A histidine on one of the helices sits beside a hydrophobic patch and a run of acidic side chains at this site. The target is a bacterial helix-turn-helix domain-containing protein, and the binder is an antibody Fv. All structures and binding outcomes here are computed, and none comes from an assay.

Target: MEVTLLDINMSNINDVERWISLEEIAKHVGCSKDTIRAWIKKGTIPYHKVGRMYKFKISEVDAWIESGQSADADK

Starting binder: VH: DVQLVESGGGLVQPGGSRKLSCAASGFNYRLFEIHWVRQAPEKGLEWVAYISQDGDEKYYADTVKGRFTISRDNPKNTLFLQMTSLRSEDTAMYYCARAYRGGLYPLGRASVWGAGTTVTVSS VL: DIQLTQSPASLAVSLGQRVTISCRASESVYYNGNNLLQWYQQKPGQPPKLLIYAASRLQSGVPARFSGSGSGTDFSLNIHPVEEDDIAMYFCQQTVRNPLTFGGGTKLEIK

Modelled complex:
Amino acid sequence: MEVTLLDINMSNINDVERWISLEEIAKHVGCSKDTIRAWIKKGTIPYHKVGRMYKFKISEVDAWIESGQSADADK
Amino acid sequence: DVQLVESGGGLVQPGGSRKLSCAASGFNYRLFEIHWVRQAPEKGLEWVAYISQDGDEKYYADTVKGRFTISRDNPKNTLFLQMTSLRSEDTAMYYCARAYRGGLYPLGRASVWGAGTTVTVSS
Amino acid sequence: DIQLTQSPASLAVSLGQRVTISCRASESVYYNGNNLLQWYQQKPGQPPKLLIYAASRLQSGVPARFSGSGSGTDFSLNIHPVEEDDIAMYFCQQTVRNPLTFGGGTKLEIK
């Protein structure tokens, strides 16, 4: 309980890049969750797997999109 | 190869009309806002307009509002600028530029630019 | 509208020297943890090229001798050491509020 409140405060104070969910990265990129899942299946989008969950860093995904690599993945 | 190519420029009389095109290739076009930016001879850069990824939101500089219309055709990877009621002040090199703007980080940075197309408004 | 004032309007320096170009905004360009200010280079006869975004972040492929600093309303582009390839116009841009605006530009020449 107190640890949870400290974790929230530490996140705001430290400005640490958090790992975000598939739903959140889809919203960030401006595409459907199914598009993200297709990119994962092709192994092209940078992701991190934590157990059964896919997690993403905005900075890594943004760099991948800026490079133009996502055009090949989308096909 | 990430590329933007403008076309449709040329000489036009005051009061005339002209439609510019920008063809995109080598990247996932639908993920980007696209801008028109112009530069008059020997002058600085002036933002003209931009259009959202899906084309639903369009924004214009006051100097062109009501005269210019931006649009995009995502299946064809093409951006347009329809210009009407042209004035001598619209004489410029017109650039299209790709701006990535994630929903959590709306920066609008223009990372890739075309080479431009020139519009000259002269009687 | 947010006005961006660049200084100097032009300058000439020797190879290897340090150049500092200033951009001052009439209103803060800070939004949600970032200063929404970019720097562009434009060589003669070419389109602009992005150098710096979010005030201080180096665009991919840009040499580390370019750097950006500042916050709120006062920003600088720094070039050190200056090379012959740096002969260009330099523009700042804010993207925090419509209309998007550019600074007036700074012309860099080599003596």

Numbering runs sequentially along each chain. Binder residues are marked heavy or light, and unmarked residues are the target's. Each variant is compared with the parent, the best design so far.

At the start, heavy CDR-H3 meets that histidine, His28, along with Ile58, Asp62, Ile65 and Glu66. Heavy CDR-H1 covers Val29 and Ile65 and reaches Asp74.

With heavy leucine 104 to phenylalanine and heavy arginine 109 to lysine, both in CDR-H3, affinity is estimated to be close to the parent's. The ring keeps leucine's contacts with His28 and Ile58 and adds Ile20 and Glu24, while lysine preserves the salt bridge to Glu66. The wider contact brings no evident gain, and the parent stays.

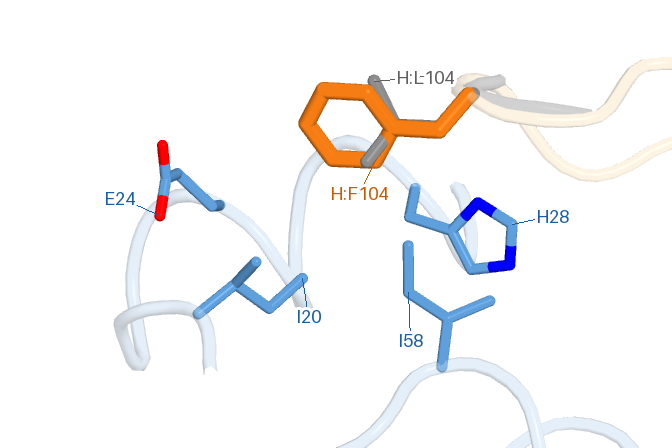
Heavy leucine 104 to phenylalanine near Ile20, Glu24, His28 and Ile58, with the old side chain gray, the new one orange and target residues blue. Throughout, dashed lines are the polar contacts of just the one model drawn; the text goes by what most predictions agree on, which may be fewer bonds.

The binder bearing heavy leucine 104 to phenylalanine and light valine 96 to tyrosine is predicted to stick about as well as the parent. The pose shifts: the phenylalanine lies against Ile8, Ile20, Glu24 and His28, giving up Ile58, and heavy Tyr105 meets Met10. Light position 96, in CDR-L3, makes no lasting contact either way. Neither replacement is kept.

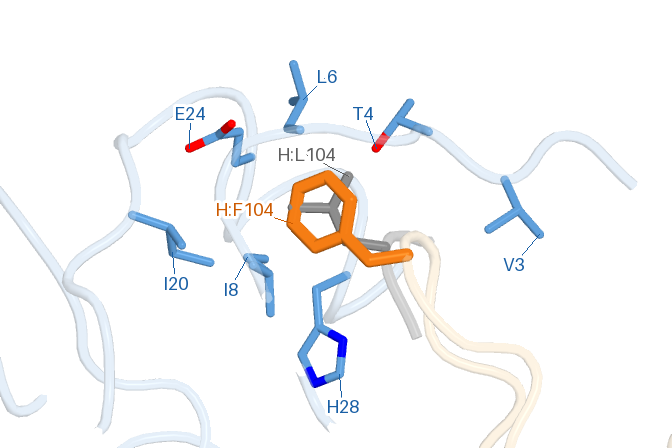
Heavy leucine 104 to phenylalanine near Ile8, Ile20, Glu24 and His28, with the old binder laid onto the new pose.

If we introduce heavy arginine 30 to valine and heavy leucine 31 to phenylalanine in CDR-H1, we see looser predicted binding. The variant cannot be placed reliably and is dropped. Valine cannot replace arginine's salt bridge to Asp74, and a ring may crowd Val29 and Ile65 where leucine fits. Either could be responsible.

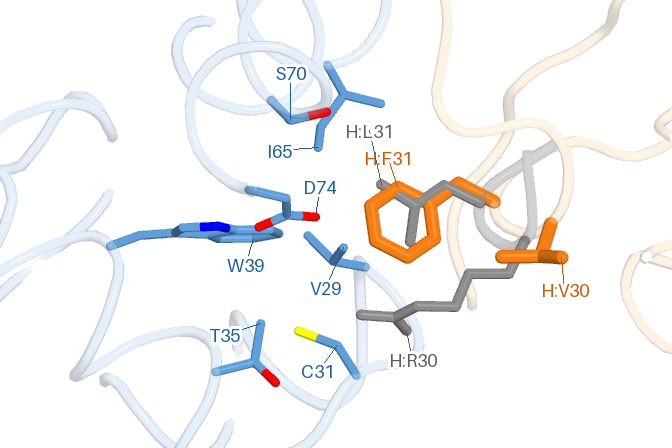
Heavy arginine 30 to valine and heavy leucine 31 to phenylalanine, with Val29, Ile65 and Asp74.

Heavy phenylalanine 27 to tyrosine with heavy arginine 109 to glutamate yields a looser binder in the model. Its pose is uncertain, and the parent stays. Heavy Phe27 only grazes Gly68 and Ala71, whereas heavy Arg109 pairs with Glu66. Repulsion between glutamates is a plausible cause, though it is not isolated.

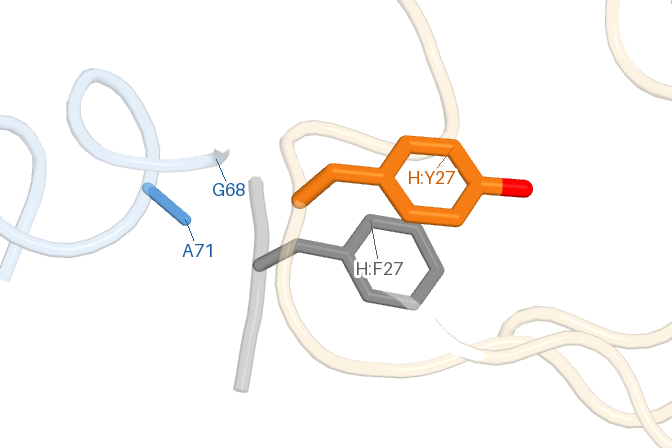
Heavy phenylalanine 27 to tyrosine beside Gly68 and Ala71.

For heavy leucine 104 to isoleucine, estimated affinity is close to the parent's. Yet the pose moves, and the position loses its hold on His28 and Ile58. The contacts do not explain the even result, and leucine stays.

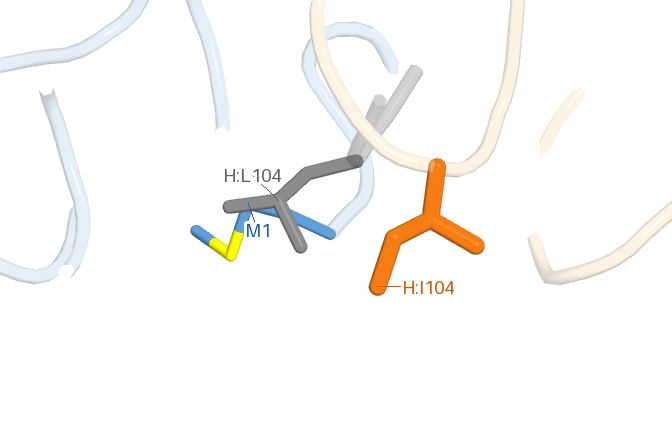
Heavy leucine 104 to isoleucine with Met1, the old binder laid onto the new pose.

The binder bearing heavy tyrosine 100 to arginine and heavy leucine 104 to tyrosine is expected to stick better than the parent. At heavy 100, a hydrogen bond to Asp62 becomes a salt bridge, contact with Ile65 persists, and a hydrogen bond to His28 appears. Heavy Tyr104 keeps Ile58 and trades His28 for packing and a hydrogen bond with Arg18. Heavy Leu31 also gains Trp39. A positive charge plausibly suits this acidic surface, but the replacements share the credit, and both enter the parent.

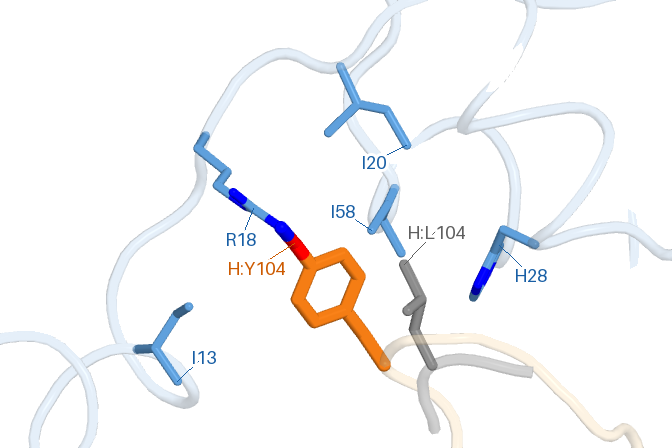
Heavy leucine 104 to tyrosine near Arg18, Ile20, His28 and Ile58.

If we introduce heavy arginine 100 to valine, predicted binding loosens. No dependable pose emerges, and arginine stays. Valine is short and cannot make arginine's bonds to His28 and Asp62. Since tyrosine also reaches Asp62, the position seems to need length and a polar tip.

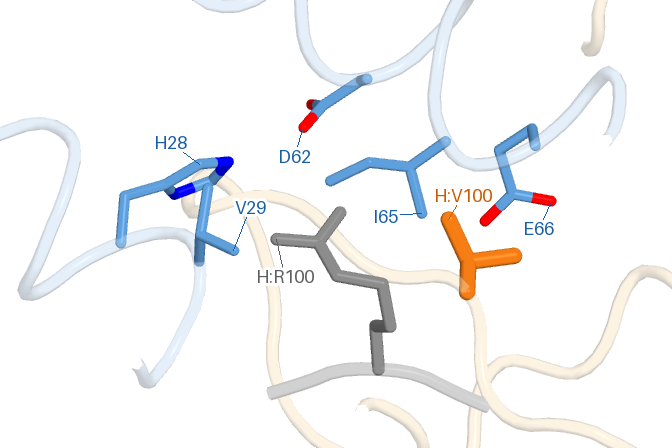
Heavy arginine 100 to valine near His28, Asp62 and Ile65, with the variant laid onto the earlier pose.

Heavy glycine 26 to tyrosine with heavy tyrosine 105 to lysine yields a looser predicted binder. Its placement is unresolved, and it is discarded. In the parent, the glycine skims Gly68 and Ala71 and the tyrosine rests against His28. Added bulk in CDR-H1 or the change beside His28 could be at fault.

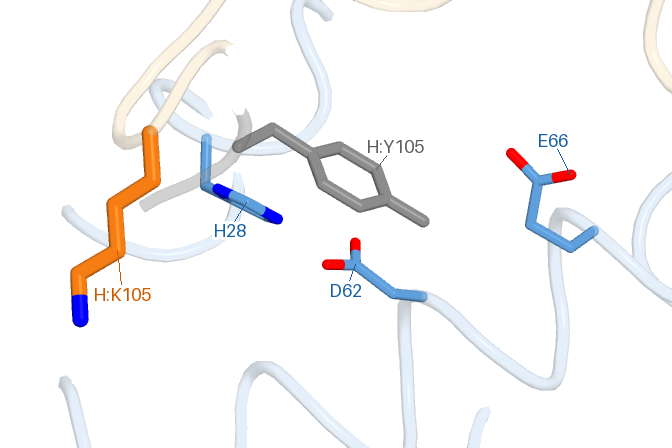
Heavy tyrosine 105 to lysine near His28, Asp62 and Glu66.

With heavy glycine 26 to isoleucine and heavy phenylalanine 27 to valine, affinity is estimated to be far below the parent's. The pose is unreliable, and neither is kept. Both original residues only brush Gly68 and Ala71, so lost contacts explain little. Glycine's backbone freedom and phenylalanine's bulk may instead support the shape of CDR-H1.

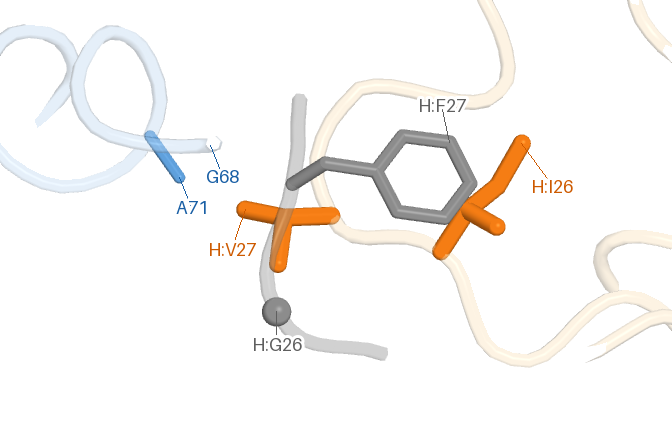
Heavy glycine 26 to isoleucine and heavy phenylalanine 27 to valine beside Gly68 and Ala71.

The binder bearing heavy serine 111 to histidine and light arginine 57 to serine is predicted to stick worse than the parent. It finds no trustworthy pose and is set aside. Heavy Ser111 hydrogen-bonds to Glu66, where a ring may not fit. Light Arg57, in CDR-L2, has no consistent contact, though losing its charge could also matter.

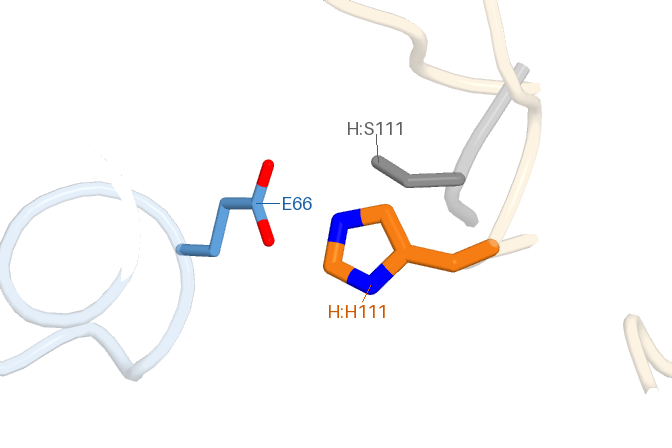
Heavy serine 111 to histidine beside Glu66.

If we introduce heavy tyrosine 105 to threonine and heavy alanine 110 to methionine, we see tighter predicted binding. Threonine keeps the contact with His28 and adds a hydrogen bond to Asp62, and heavy Tyr104 now lies against His28. A compact hydroxyl side chain seems to suit this spot. Heavy 110 has no stable target contact before or after, but an indirect effect is possible. Both are carried forward.

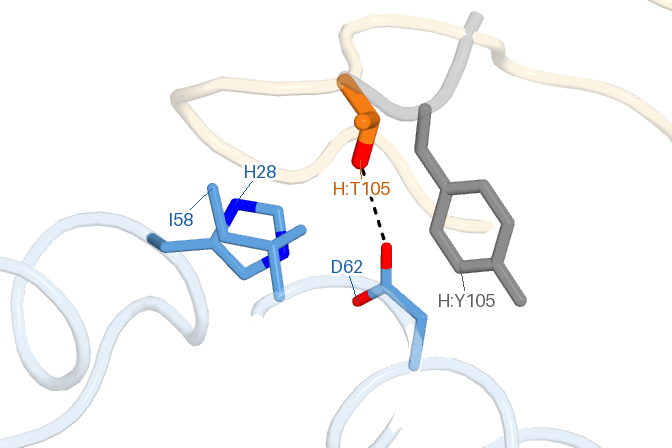
Heavy tyrosine 105 to threonine near His28, Ile58 and Asp62, with the old binder laid onto the new pose.

Heavy aspartate 56 to threonine yields a binder modelled as equivalent to the parent. Neither side chain engages the target from this CDR-H2 position, and the parent stays.

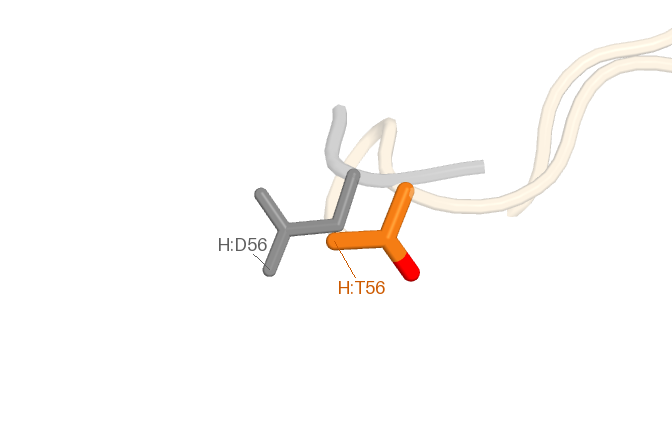
Heavy aspartate 56 to threonine, with no target residue close enough to draw.

With heavy arginine 30 to lysine and heavy threonine 105 to asparagine, estimated affinity is lower than the parent's. Lysine retains the Asp74 salt bridge, but asparagine loses the hydrogen bond to Asp62 and only skims it, His28 and Ile58. Heavy Gly103 also loses its backbone bonding to His28. This points toward heavy 105 without proving it, and both replacements are dropped.

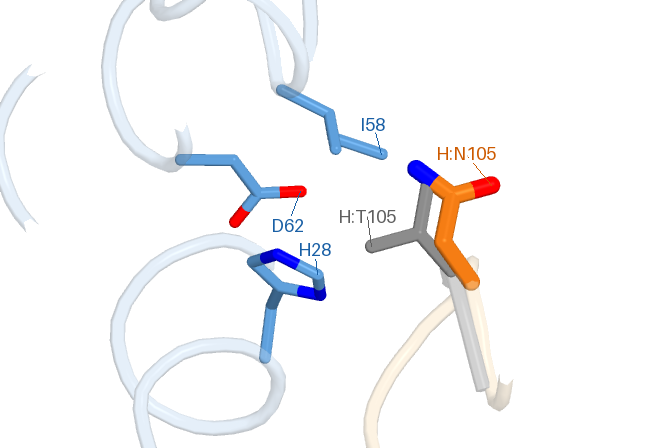
Heavy threonine 105 to asparagine near His28, Ile58 and Asp62.

The binder bearing heavy leucine 107 to tyrosine is expected to stick better than the parent. Neither residue holds a persistent target contact, so the contacts leave the gain unexplained. The ring might steady CDR-H3, and it joins the parent.

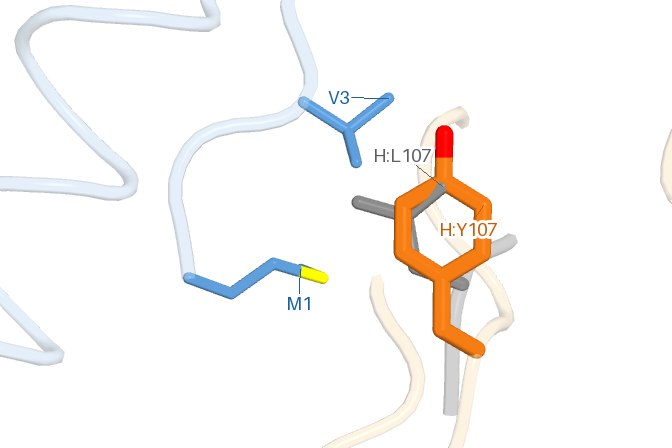
Heavy leucine 107 to tyrosine with Met1 and Val3.

If we introduce heavy phenylalanine 32 to histidine and heavy tyrosine 104 to threonine, predicted binding is far looser. The variant has no settled pose and is rejected. In the parent, heavy Phe32 covers Ile65 and Glu66, while heavy Tyr104 lies across Ile20, His28 and Ile58. Smaller, more polar side chains probably cover these surfaces poorly, though their separate effects are unknown.

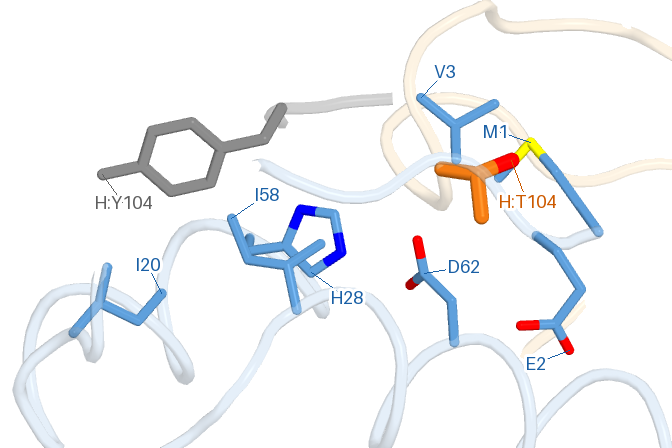
Heavy tyrosine 104 to threonine near Ile20, His28 and Ile58, with the variant laid onto the earlier pose.

Heavy aspartate 56 to threonine with heavy glycine 102 to leucine yields a tighter predicted binder. Heavy 56 still makes no lasting contact. Where glycine grazes His28, leucine also brushes Val29 and Gly30, and heavy Arg100 gains contact with Val29. Meanwhile heavy Gly103 loses its backbone bonding to His28, and heavy Thr105 its packing there. Since the threonine alone made little difference to an earlier parent, leucine is the likelier contributor, perhaps by resettling the loop. Both are kept.

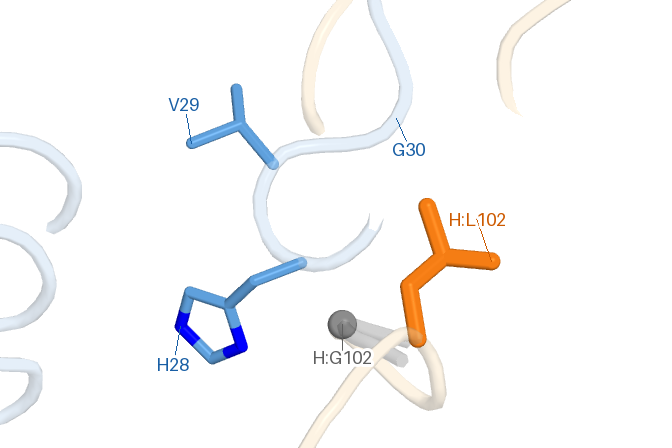
Heavy glycine 102 to leucine beside His28, Val29 and Gly30.

This last variant is the best overall, with a confidently modelled interface and far better predicted binding than the start. It carries heavy Thr56, Arg100, Leu102, Tyr104, Thr105, Tyr107 and Met110, with the light chain unchanged.

Final binder: VH: DVQLVESGGGLVQPGGSRKLSCAASGFNYRLFEIHWVRQAPEKGLEWVAYISQDGTEKYYADTVKGRFTISRDNPKNTLFLQMTSLRSEDTAMYYCARARRLGYTPYGRMSVWGAGTTVTVSS VL: DIQLTQSPASLAVSLGQRVTISCRASESVYYNGNNLLQWYQQKPGQPPKLLIYAASRLQSGVPARFSGSGSGTDFSLNIHPVEEDDIAMYFCQQTVRNPLTFGGGTKLEIK

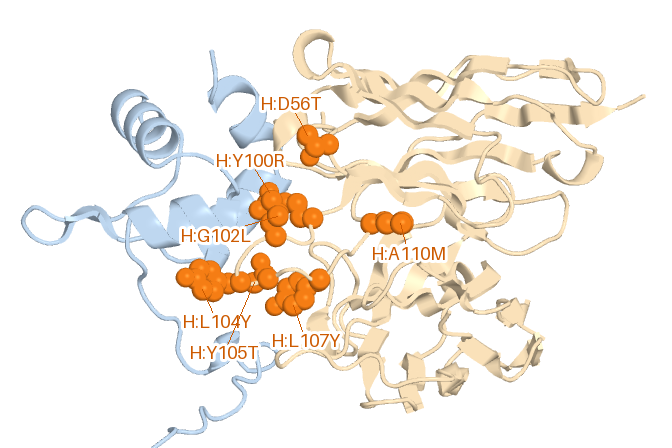
The final complex, with the target pale blue, the binder pale orange and side chains that differ from the start as orange spheres.

The predictions favor an interface carried by heavy CDR-H1 and CDR-H3. Glu66 takes positive charges from heavy Arg98 and Arg109 and a hydroxyl from heavy Ser111. Asp74 pairs with heavy Arg30 and hydrogen-bonds to heavy Asn28, which also holds Ser70. Asp62 suits a small donor such as heavy Thr105.

Around His28, the predictions favor a long, polar-tipped residue at heavy 100, where the final arginine bonds to the backbone of His28 and Val29. Heavy 104 accommodates sizeable hydrophobic or aromatic residues, with tyrosine spanning Ile20, Glu24, His28 and Ile58. Heavy Leu31 and Phe32 supply nonpolar cover over Val29, Trp39 and Ile65. Heavy Tyr107 and probably Leu102 help despite little direct contact.

The predictions disfavor valine at heavy 100. On the weaker evidence of paired replacements, they also disfavor an acid facing Glu66, bulk at heavy 26 or 111, lysine or asparagine at heavy 105, and smaller polar residues at heavy 32 and 104.